Interviewer: The target is a NifU-like protein from Tenacibaculum, possibly one domain of it: MSVETQSKVEKALEEIRPFLISDGGNIKLLSVENNIVKVQLEGACSGCSVNQMTLKNGVEATIKRHAPEIEEVINVA

The starting nanobody, numbered sequentially like the target, is: QVQLVESGGALVQPGGSLRLSCAASGFISDIHIIRWYRQAPGKEREWVAGMLVVIDKTSYEDSVKGRFTISRDDARNTVYLQMNSLKPEDTAVYYCNVEDDDEYWGQGTQVTVSS

Predicted structure:
Amino acid sequence: MSVETQSKVEKALEEIRPFLISDGGNIKLLSVENNIVKVQLEGACSGCSVNQMTLKNGVEATIKRHAPEIEEVINVA
Amino acid sequence: QVQLVESGGALVQPGGSLRLSCAASGFISDIHIIRWYRQAPGKEREWVAGMLVVIDKTSYEDSVKGRFTISRDDARNTVYLQMNSLKPEDTAVYYCNVEDDDEYWGQGTQVTVSS
Repeated sequence: MSVETQSKVEKALEEIRPFLISDGGNIKLLSVENNIVKVQLEGACSGCSVNQMTLKNGVEATIKRHAPEIEEVINVA
Repeated sequence: QVQLVESGGALVQPGGSLRLSCAASGFISDIHIIRWYRQAPGKEREWVAGMLVVIDKTSYEDSVKGRFTISRDDARNTVYLQMNSLKPEDTAVYYCNVEDDDEYWGQGTQVTVSS
């Protein structure tokens, strides 16, 4: 695991977190391995898969902006 | 090279409205996050509103929810903050912040809410 890549991913998550907290949610970084990021969307917001997919897309875009080496971001339910 | 210029700050009475504008002097073609901050005299700068552009998701600080609205006009390359039902505690210098691959700040515009 690259310390540099993990640091960029964590910075990306901090940028996105206000948008999640405002909906009563949060996000947890599970791992950064082989240029794949696993996260877990948390909180009291809807369990609706459409809302989670939209948020996951925003999270992935933000992560890839900070760490272009990341190939995939997976939300683990 | 890109500069942000805020405008629209004014003196208004409580209950009034203002629309702040933030115009870019150059092209920012791939905006990722738009933010508004404010700083009252003697206080730390605080986040007020944000927009995650790729999914058009907005977020607001609790004290301004329902009163402030962030928006953008791509044709004019301009970002706005509509402020309604203004209160004296909204008095501050308001700064816009725009992020693409880089982060850009404006110099601020003064909003004063006083009778």

Designer: Every structure and outcome here is a prediction, with no measured affinity behind it.

Interviewer: The binder's Arg35 forms a salt bridge with the target's Glu15. In CDR2, Lys57 pairs with Asp23, Ser59 hydrogen-bonds to Pro18's backbone, and both touch Phe19. What do Arg35Leu, Lys57Asn and Ser59Asp do to the interaction?

Designer: They loosen it greatly in the prediction, leaving no reliable pose. Removing two salt bridges probably hurts, though the three mutations share the blame.

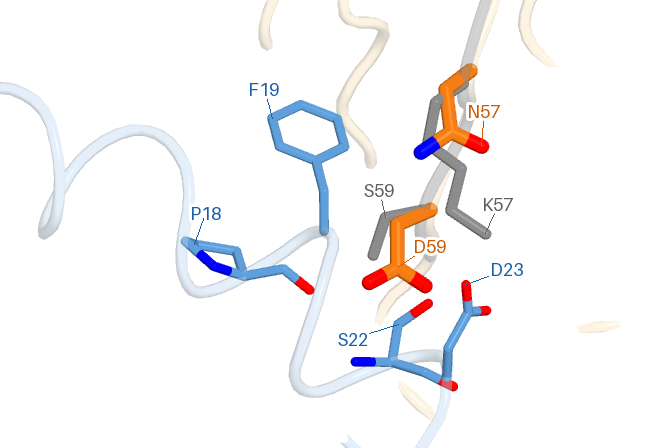
Ser59Asp and Lys57Asn overlaid on the earlier pose near Pro18, Phe19 and Asp23, with old side chains gray, new ones orange and target residues blue. Dashes in these pictures mark polar contacts in a single prediction; the discussion ignores those that don't recur across predictions.

Interviewer: Gly50 in CDR2 grazes the target's Phe19. Does Gly50Leu enhance affinity?

Designer: No, predicted affinity is sharply diminished, and no convincing complex forms. There may be no room for a side chain here.

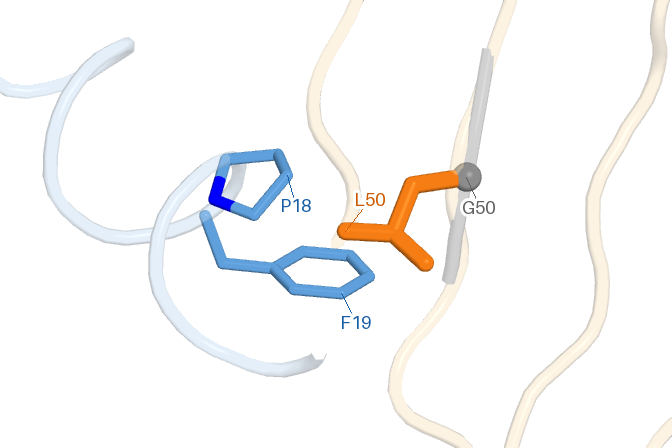
Gly50Leu overlaid on the earlier pose beside the target's Pro18 and Phe19.

Interviewer: Ile55 in CDR2 rests against the target's Thr54, Leu55 and Gly58, Lys57 pairs with Asp23, and CDR3's Asp101 with Arg65. What's the verdict on Ile55Arg, Lys57Val and Asp101Pro?

Designer: Very unfavourable for predicted binding, with no dependable pose. A charge on a largely nonpolar patch, lost salt bridges or proline's stiffness could each contribute.

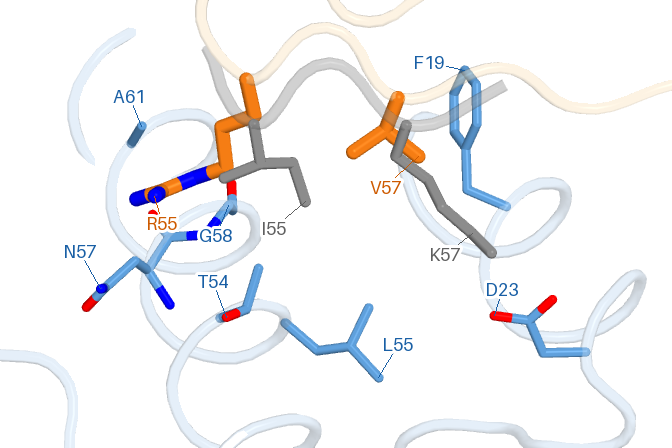
Ile55Arg and Lys57Val overlaid on the earlier pose near the target's Phe19, Asp23, Thr54 and Leu55.

Interviewer: Besides those Lys57 and Asp101 bridges, the binder's Asp100 just brushes Arg65. Tell me if Lys57Ala, Asp100Lys and Asp101Glu compromise binding.

Designer: Yes, modelled binding is compromised. Ala57 keeps Phe19 but loses Asp23. Lys100's backbone bonds to Arg65, but Glu101 hardly reaches it, and the binder's Asp30 lets go of it. The lost charge pairs are a likely cause.

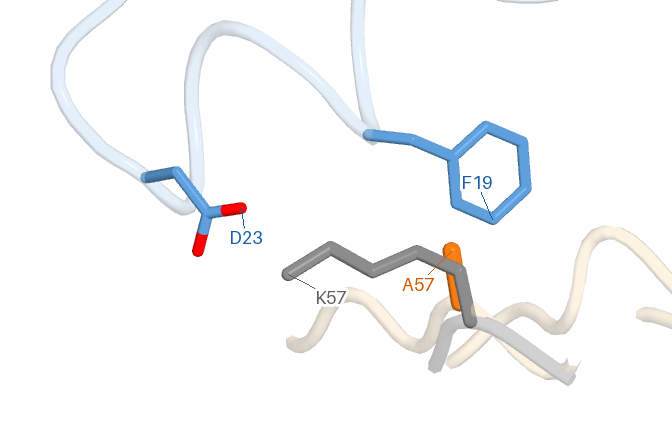
Lys57Ala with the target's Phe19 and Asp23.

Interviewer: His32 in CDR1 touches the target's Ala61, Thr62 and Arg65, hydrogen-bonding to Thr62, while Asp100 skims Arg65. Say what His32Leu and Asp100Glu do.

Designer: They tighten the predicted interaction, and this mutant becomes the current lead. Leu32 lies against Thr62 and Arg65, Glu100's backbone bonds to Arg65, and the binder's Glu99 gains a hydrogen bond to His66. Leucine may suit the nonpolar parts of that helix, but neither mutation is isolated.

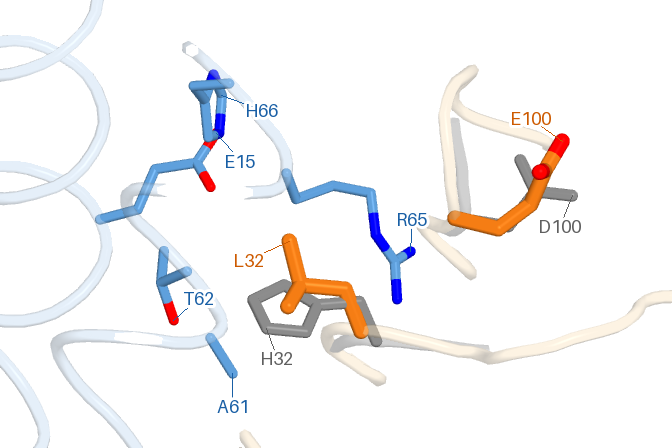
His32Leu and Asp100Glu with the target's Ala61, Thr62, Arg65 and His66.

Interviewer: Leu52 in CDR2 sits against the target's Ile16, Phe19 and Gly58. Does Leu52Trp enhance affinity over the current lead?

Designer: Yes, computed affinity is enhanced, and we carry it forward. Trp52 keeps those contacts, adds Val59 and hydrogen-bonds to Thr62, although the binder's Ile55 leaves Leu55 and Gly58. The large ring probably fills the space between the target's helices more completely.

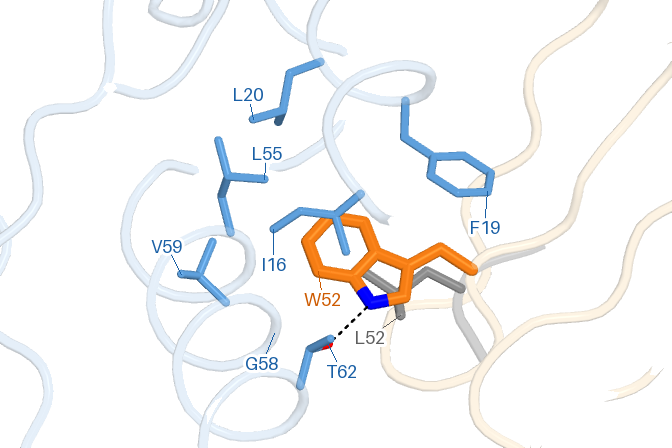
Leu52Trp among the target's Ile16, Phe19, Gly58, Val59 and Thr62.

Interviewer: Lys57 still contacts the target's Phe19 and Asp23. What's the verdict on Lys57Gly?

Designer: Unfavourable, with weaker predicted binding. Glycine loses the salt bridge and scarcely meets Phe19, suggesting that lysine's charge, its length or both matter.

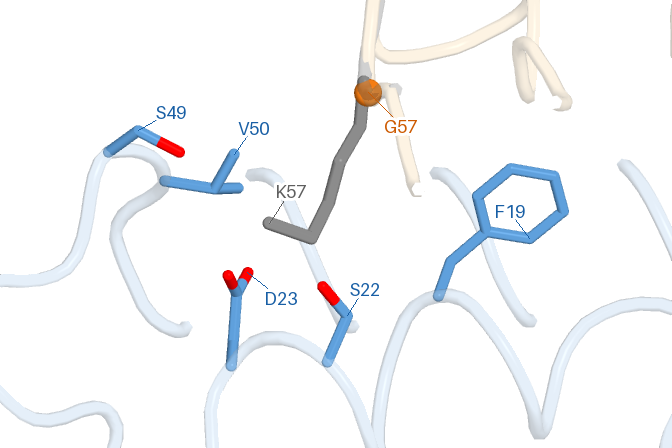
Lys57Gly near the target's Phe19 and Asp23.

Interviewer: From that same lysine, tell me if Lys57Arg compromises binding.

Designer: No, predicted binding is intact and about the same, so lysine stays. Arginine keeps the Asp23 bridge and trades Phe19 for the target's Val50. Either long, positive side chain seems to serve.

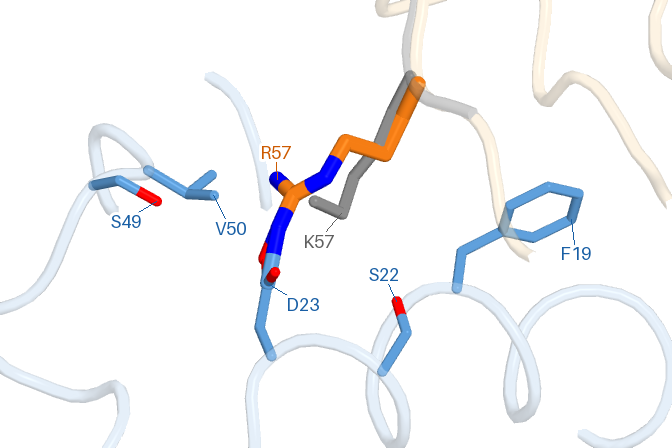
Lys57Arg with the target's Phe19, Asp23 and Val50.

Interviewer: Asp30 in CDR1 bonds through its backbone to the target's Arg65, Arg35 pairs with Glu15, and Gly50 grazes Phe19. What do Asp30Gln, Arg35Lys and Gly50Tyr do?

Designer: They loosen the modelled interaction considerably. Gln30 and Lys35 preserve the old bonds, and Tyr50 touches Pro18 and Phe19, so the contacts don't explain it. Given Gly50Leu, I suspect bulk at position 50.

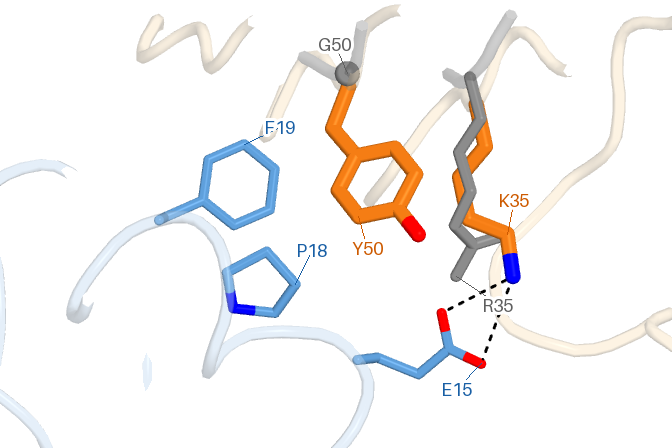
Gly50Tyr and Arg35Lys with the target's Glu15, Pro18 and Phe19.

Interviewer: Lys57 and Ser59 both touch the target's Phe19, while bonding to Asp23 and Pro18 respectively. Do Lys57Arg and Ser59Asn enhance affinity?

Designer: No, predicted affinity is diminished, though all those contacts survive. Since Lys57Arg alone is neutral, the larger asparagine is the likelier culprit.

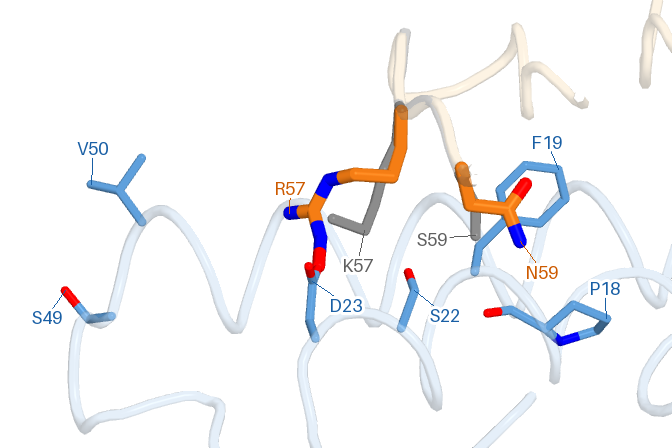
Lys57Arg and Ser59Asn with the target's Pro18, Phe19 and Asp23.

Interviewer: Leu32 leans on the target's Thr62 and Arg65, and Arg35 pairs with Glu15. What's the verdict on Leu32Ala with Arg35Gln?

Designer: Strongly unfavourable in the prediction, with no settled pose. Alanine offers less packing surface and glutamine has no charge; either loss could be responsible.

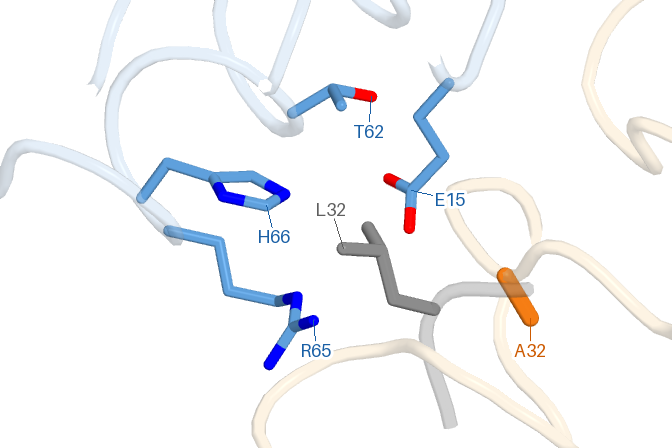
Leu32Ala near the target's Thr62, Arg65 and His66.

Interviewer: Ser29 in CDR1 has no steady contact, Ser59 meets the target's Pro18 and Phe19, and Asp101 pairs with Arg65. Tell me if Ser29Asp, Ser59Ala and Asp101Tyr compromise binding.

Designer: They don't; they strengthen predicted binding, and all three join the current lead. Asp29 still has no steady partner, Ala59 keeps Phe19 without the Pro18 hydrogen bond, and Tyr101 lies against Arg65. Aromatic rings often pack well with arginine, but I can't apportion the credit.

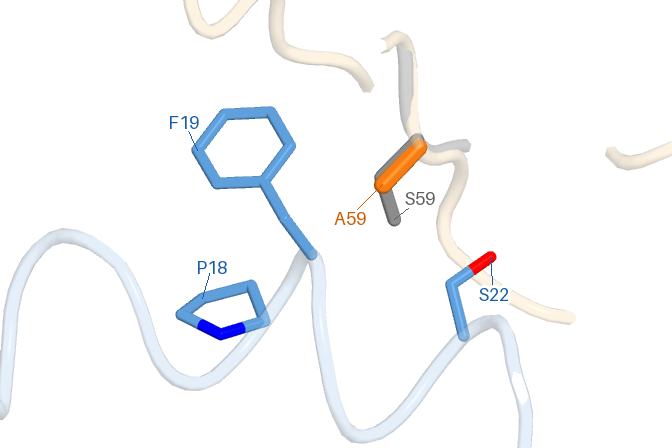
Ser59Ala beside the target's Pro18 and Phe19.

Interviewer: Asp30's backbone holds the target's Arg65, and Trp52 contacts Ile16, Phe19, Gly58, Val59 and Thr62. Say what Asp30Asn and Trp52Tyr do.

Designer: They loosen the predicted interaction markedly. Asn30 loses Arg65. Tyr52 hydrogen-bonds to Thr62 and Gly58's backbone but misses Val59, and the binder's Ile33 slips off Glu15. The smaller ring or the missing negative charge may be to blame.

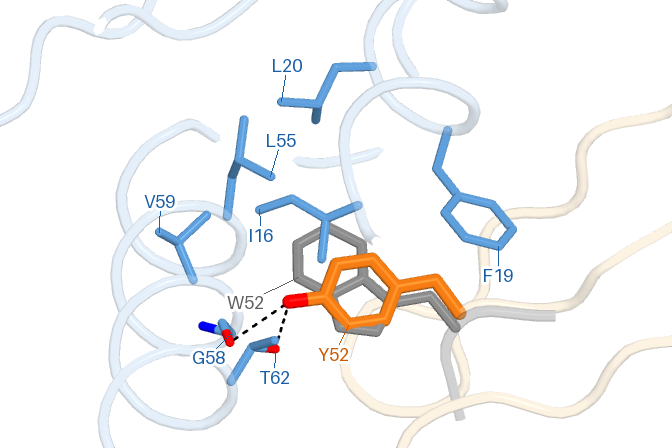
Trp52Tyr among the target's Ile16, Phe19, Gly58, Val59 and Thr62.

Interviewer: Asp30 has that same bond, Ile55 touches the target's Thr54, and CDR3's Glu103 sits near the like-charged Glu15. Do Asp30Glu, Ile55Thr and Glu103Ala enhance affinity?

Designer: No, expected affinity falls steeply, and no trustworthy pose emerges. Any relief from charge repulsion is apparently outweighed, perhaps by changes at position 30 or 55.

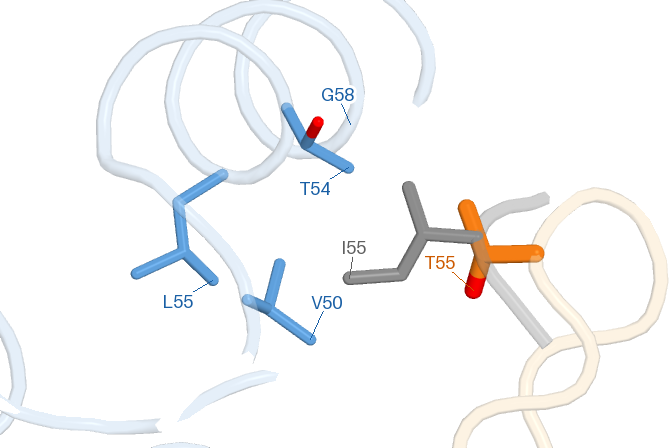
Ile55Thr overlaid on the earlier pose near the target's Thr54, Leu55 and Gly58.

Interviewer: Ala59 touches the target's Phe19. What's the verdict on Ala59Leu?

Designer: Unfavourable; computed binding weakens. Leucine reaches both Pro18 and Phe19, but the binder's Ile33 loses Phe19 and its framework Trp47 loses Pro18. Extra bulk seems to displace neighbours, which would also fit the asparagine result.

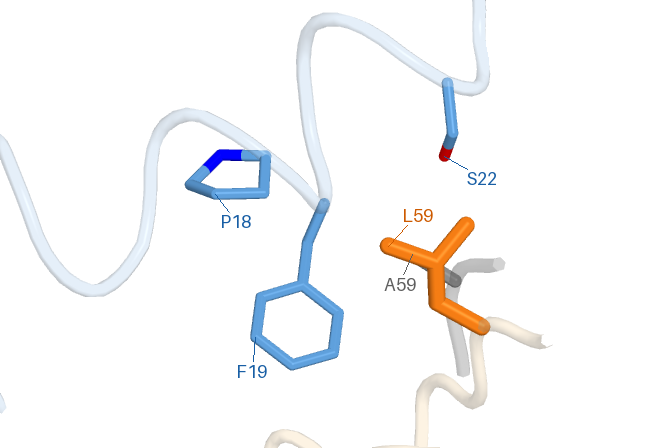
Ala59Leu beside the target's Pro18 and Phe19.

Interviewer: Leu32 rests on the target's Thr62 and Arg65. Tell me if Leu32Asn compromises binding.

Designer: Yes, severely, according to the prediction. Asn32 touches Arg65 and hydrogen-bonds to Thr62, but Trp52 loses its own Thr62 bond and Ile33 loses Glu15. Nonpolar packing appears more valuable here than a hydrogen bond.

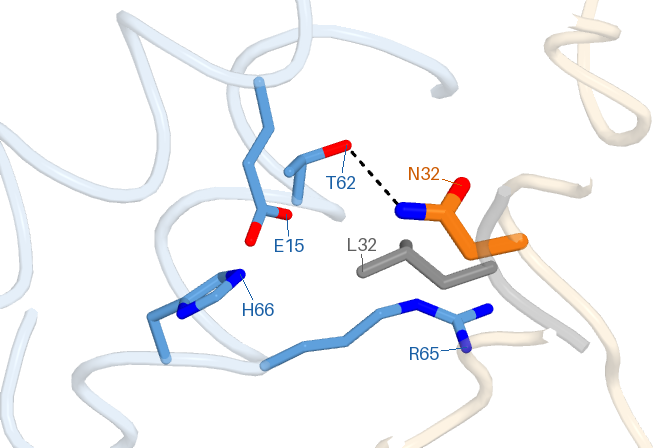
Leu32Asn with the target's Thr62 and Arg65.

Interviewer: Ile33 in CDR1 contacts the target's Glu15 and Phe19. What does Ile33Leu do?

Designer: Nothing notable; the modelled interaction holds, and isoleucine stays. Leucine makes the same contacts, presumably because its size and character are so similar.

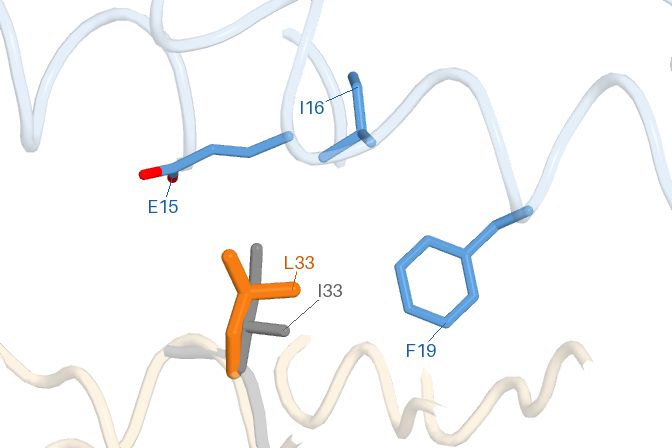
Ile33Leu with the target's Glu15 and Phe19.

Interviewer: Glu99 in CDR3 hydrogen-bonds to the target's His66 but lies close to the negative Glu15. Does Glu99Arg enhance affinity?

Designer: No, predicted affinity is diminished. Arg99 gains a salt bridge to Glu15, but only packs against His66 and approaches the target's positive Lys11. The lost hydrogen bond and new repulsion probably outweigh the bridge.

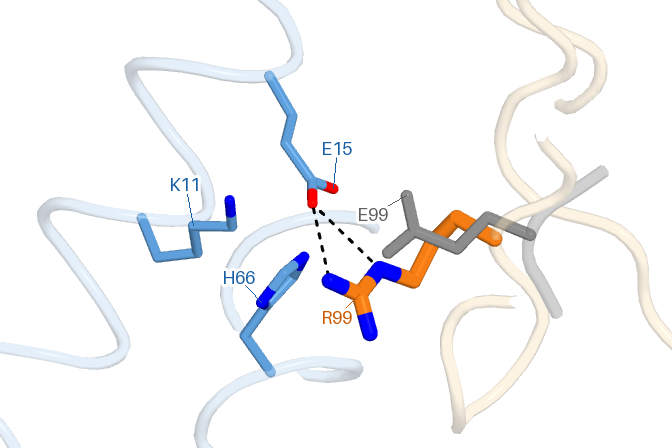
Glu99Arg with the target's Lys11, Glu15 and His66.

Interviewer: Which design comes out best overall?

Designer: The one carrying Ser29Asp, His32Leu, Leu52Trp, Ser59Ala, Asp100Glu and Asp101Tyr. It is predicted to bind far better than the start, with a confidently modelled interface: QVQLVESGGALVQPGGSLRLSCAASGFIDDILIIRWYRQAPGKEREWVAGMWVVIDKTAYEDSVKGRFTISRDDARNTVYLQMNSLKPEDTAVYYCNVEEYDEYWGQGTQVTVSS

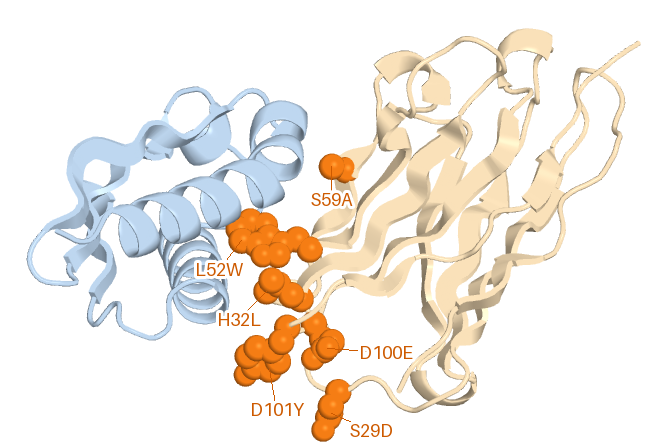
The final complex, with the target pale blue, the binder pale orange and side chains that differ from the start as orange spheres.

Interviewer: What does this target want from a binder?

Designer: The predictions favor a nonpolar core, with tryptophan at binder position 52 against the target's Ile16, Phe19, Gly58 and Val59, leucine at 32 against Thr62 and Arg65, and isoleucine or leucine at 33 against Phe19.

Around it, they favor lysine or arginine at 57 for Asp23, and glutamate at 99 for His66. The best design also keeps Arg35 for the target's Glu15, Ile55 for Thr54, and Asp30, Glu100 and Tyr101 around Arg65, though none of these is varied alone.

They disfavor bulk at 50 and 59, where glycine and alanine fit, along with asparagine at 32, a short uncharged residue at 57 and arginine at 99. An added contact can cost more than it brings when it disturbs its neighbours.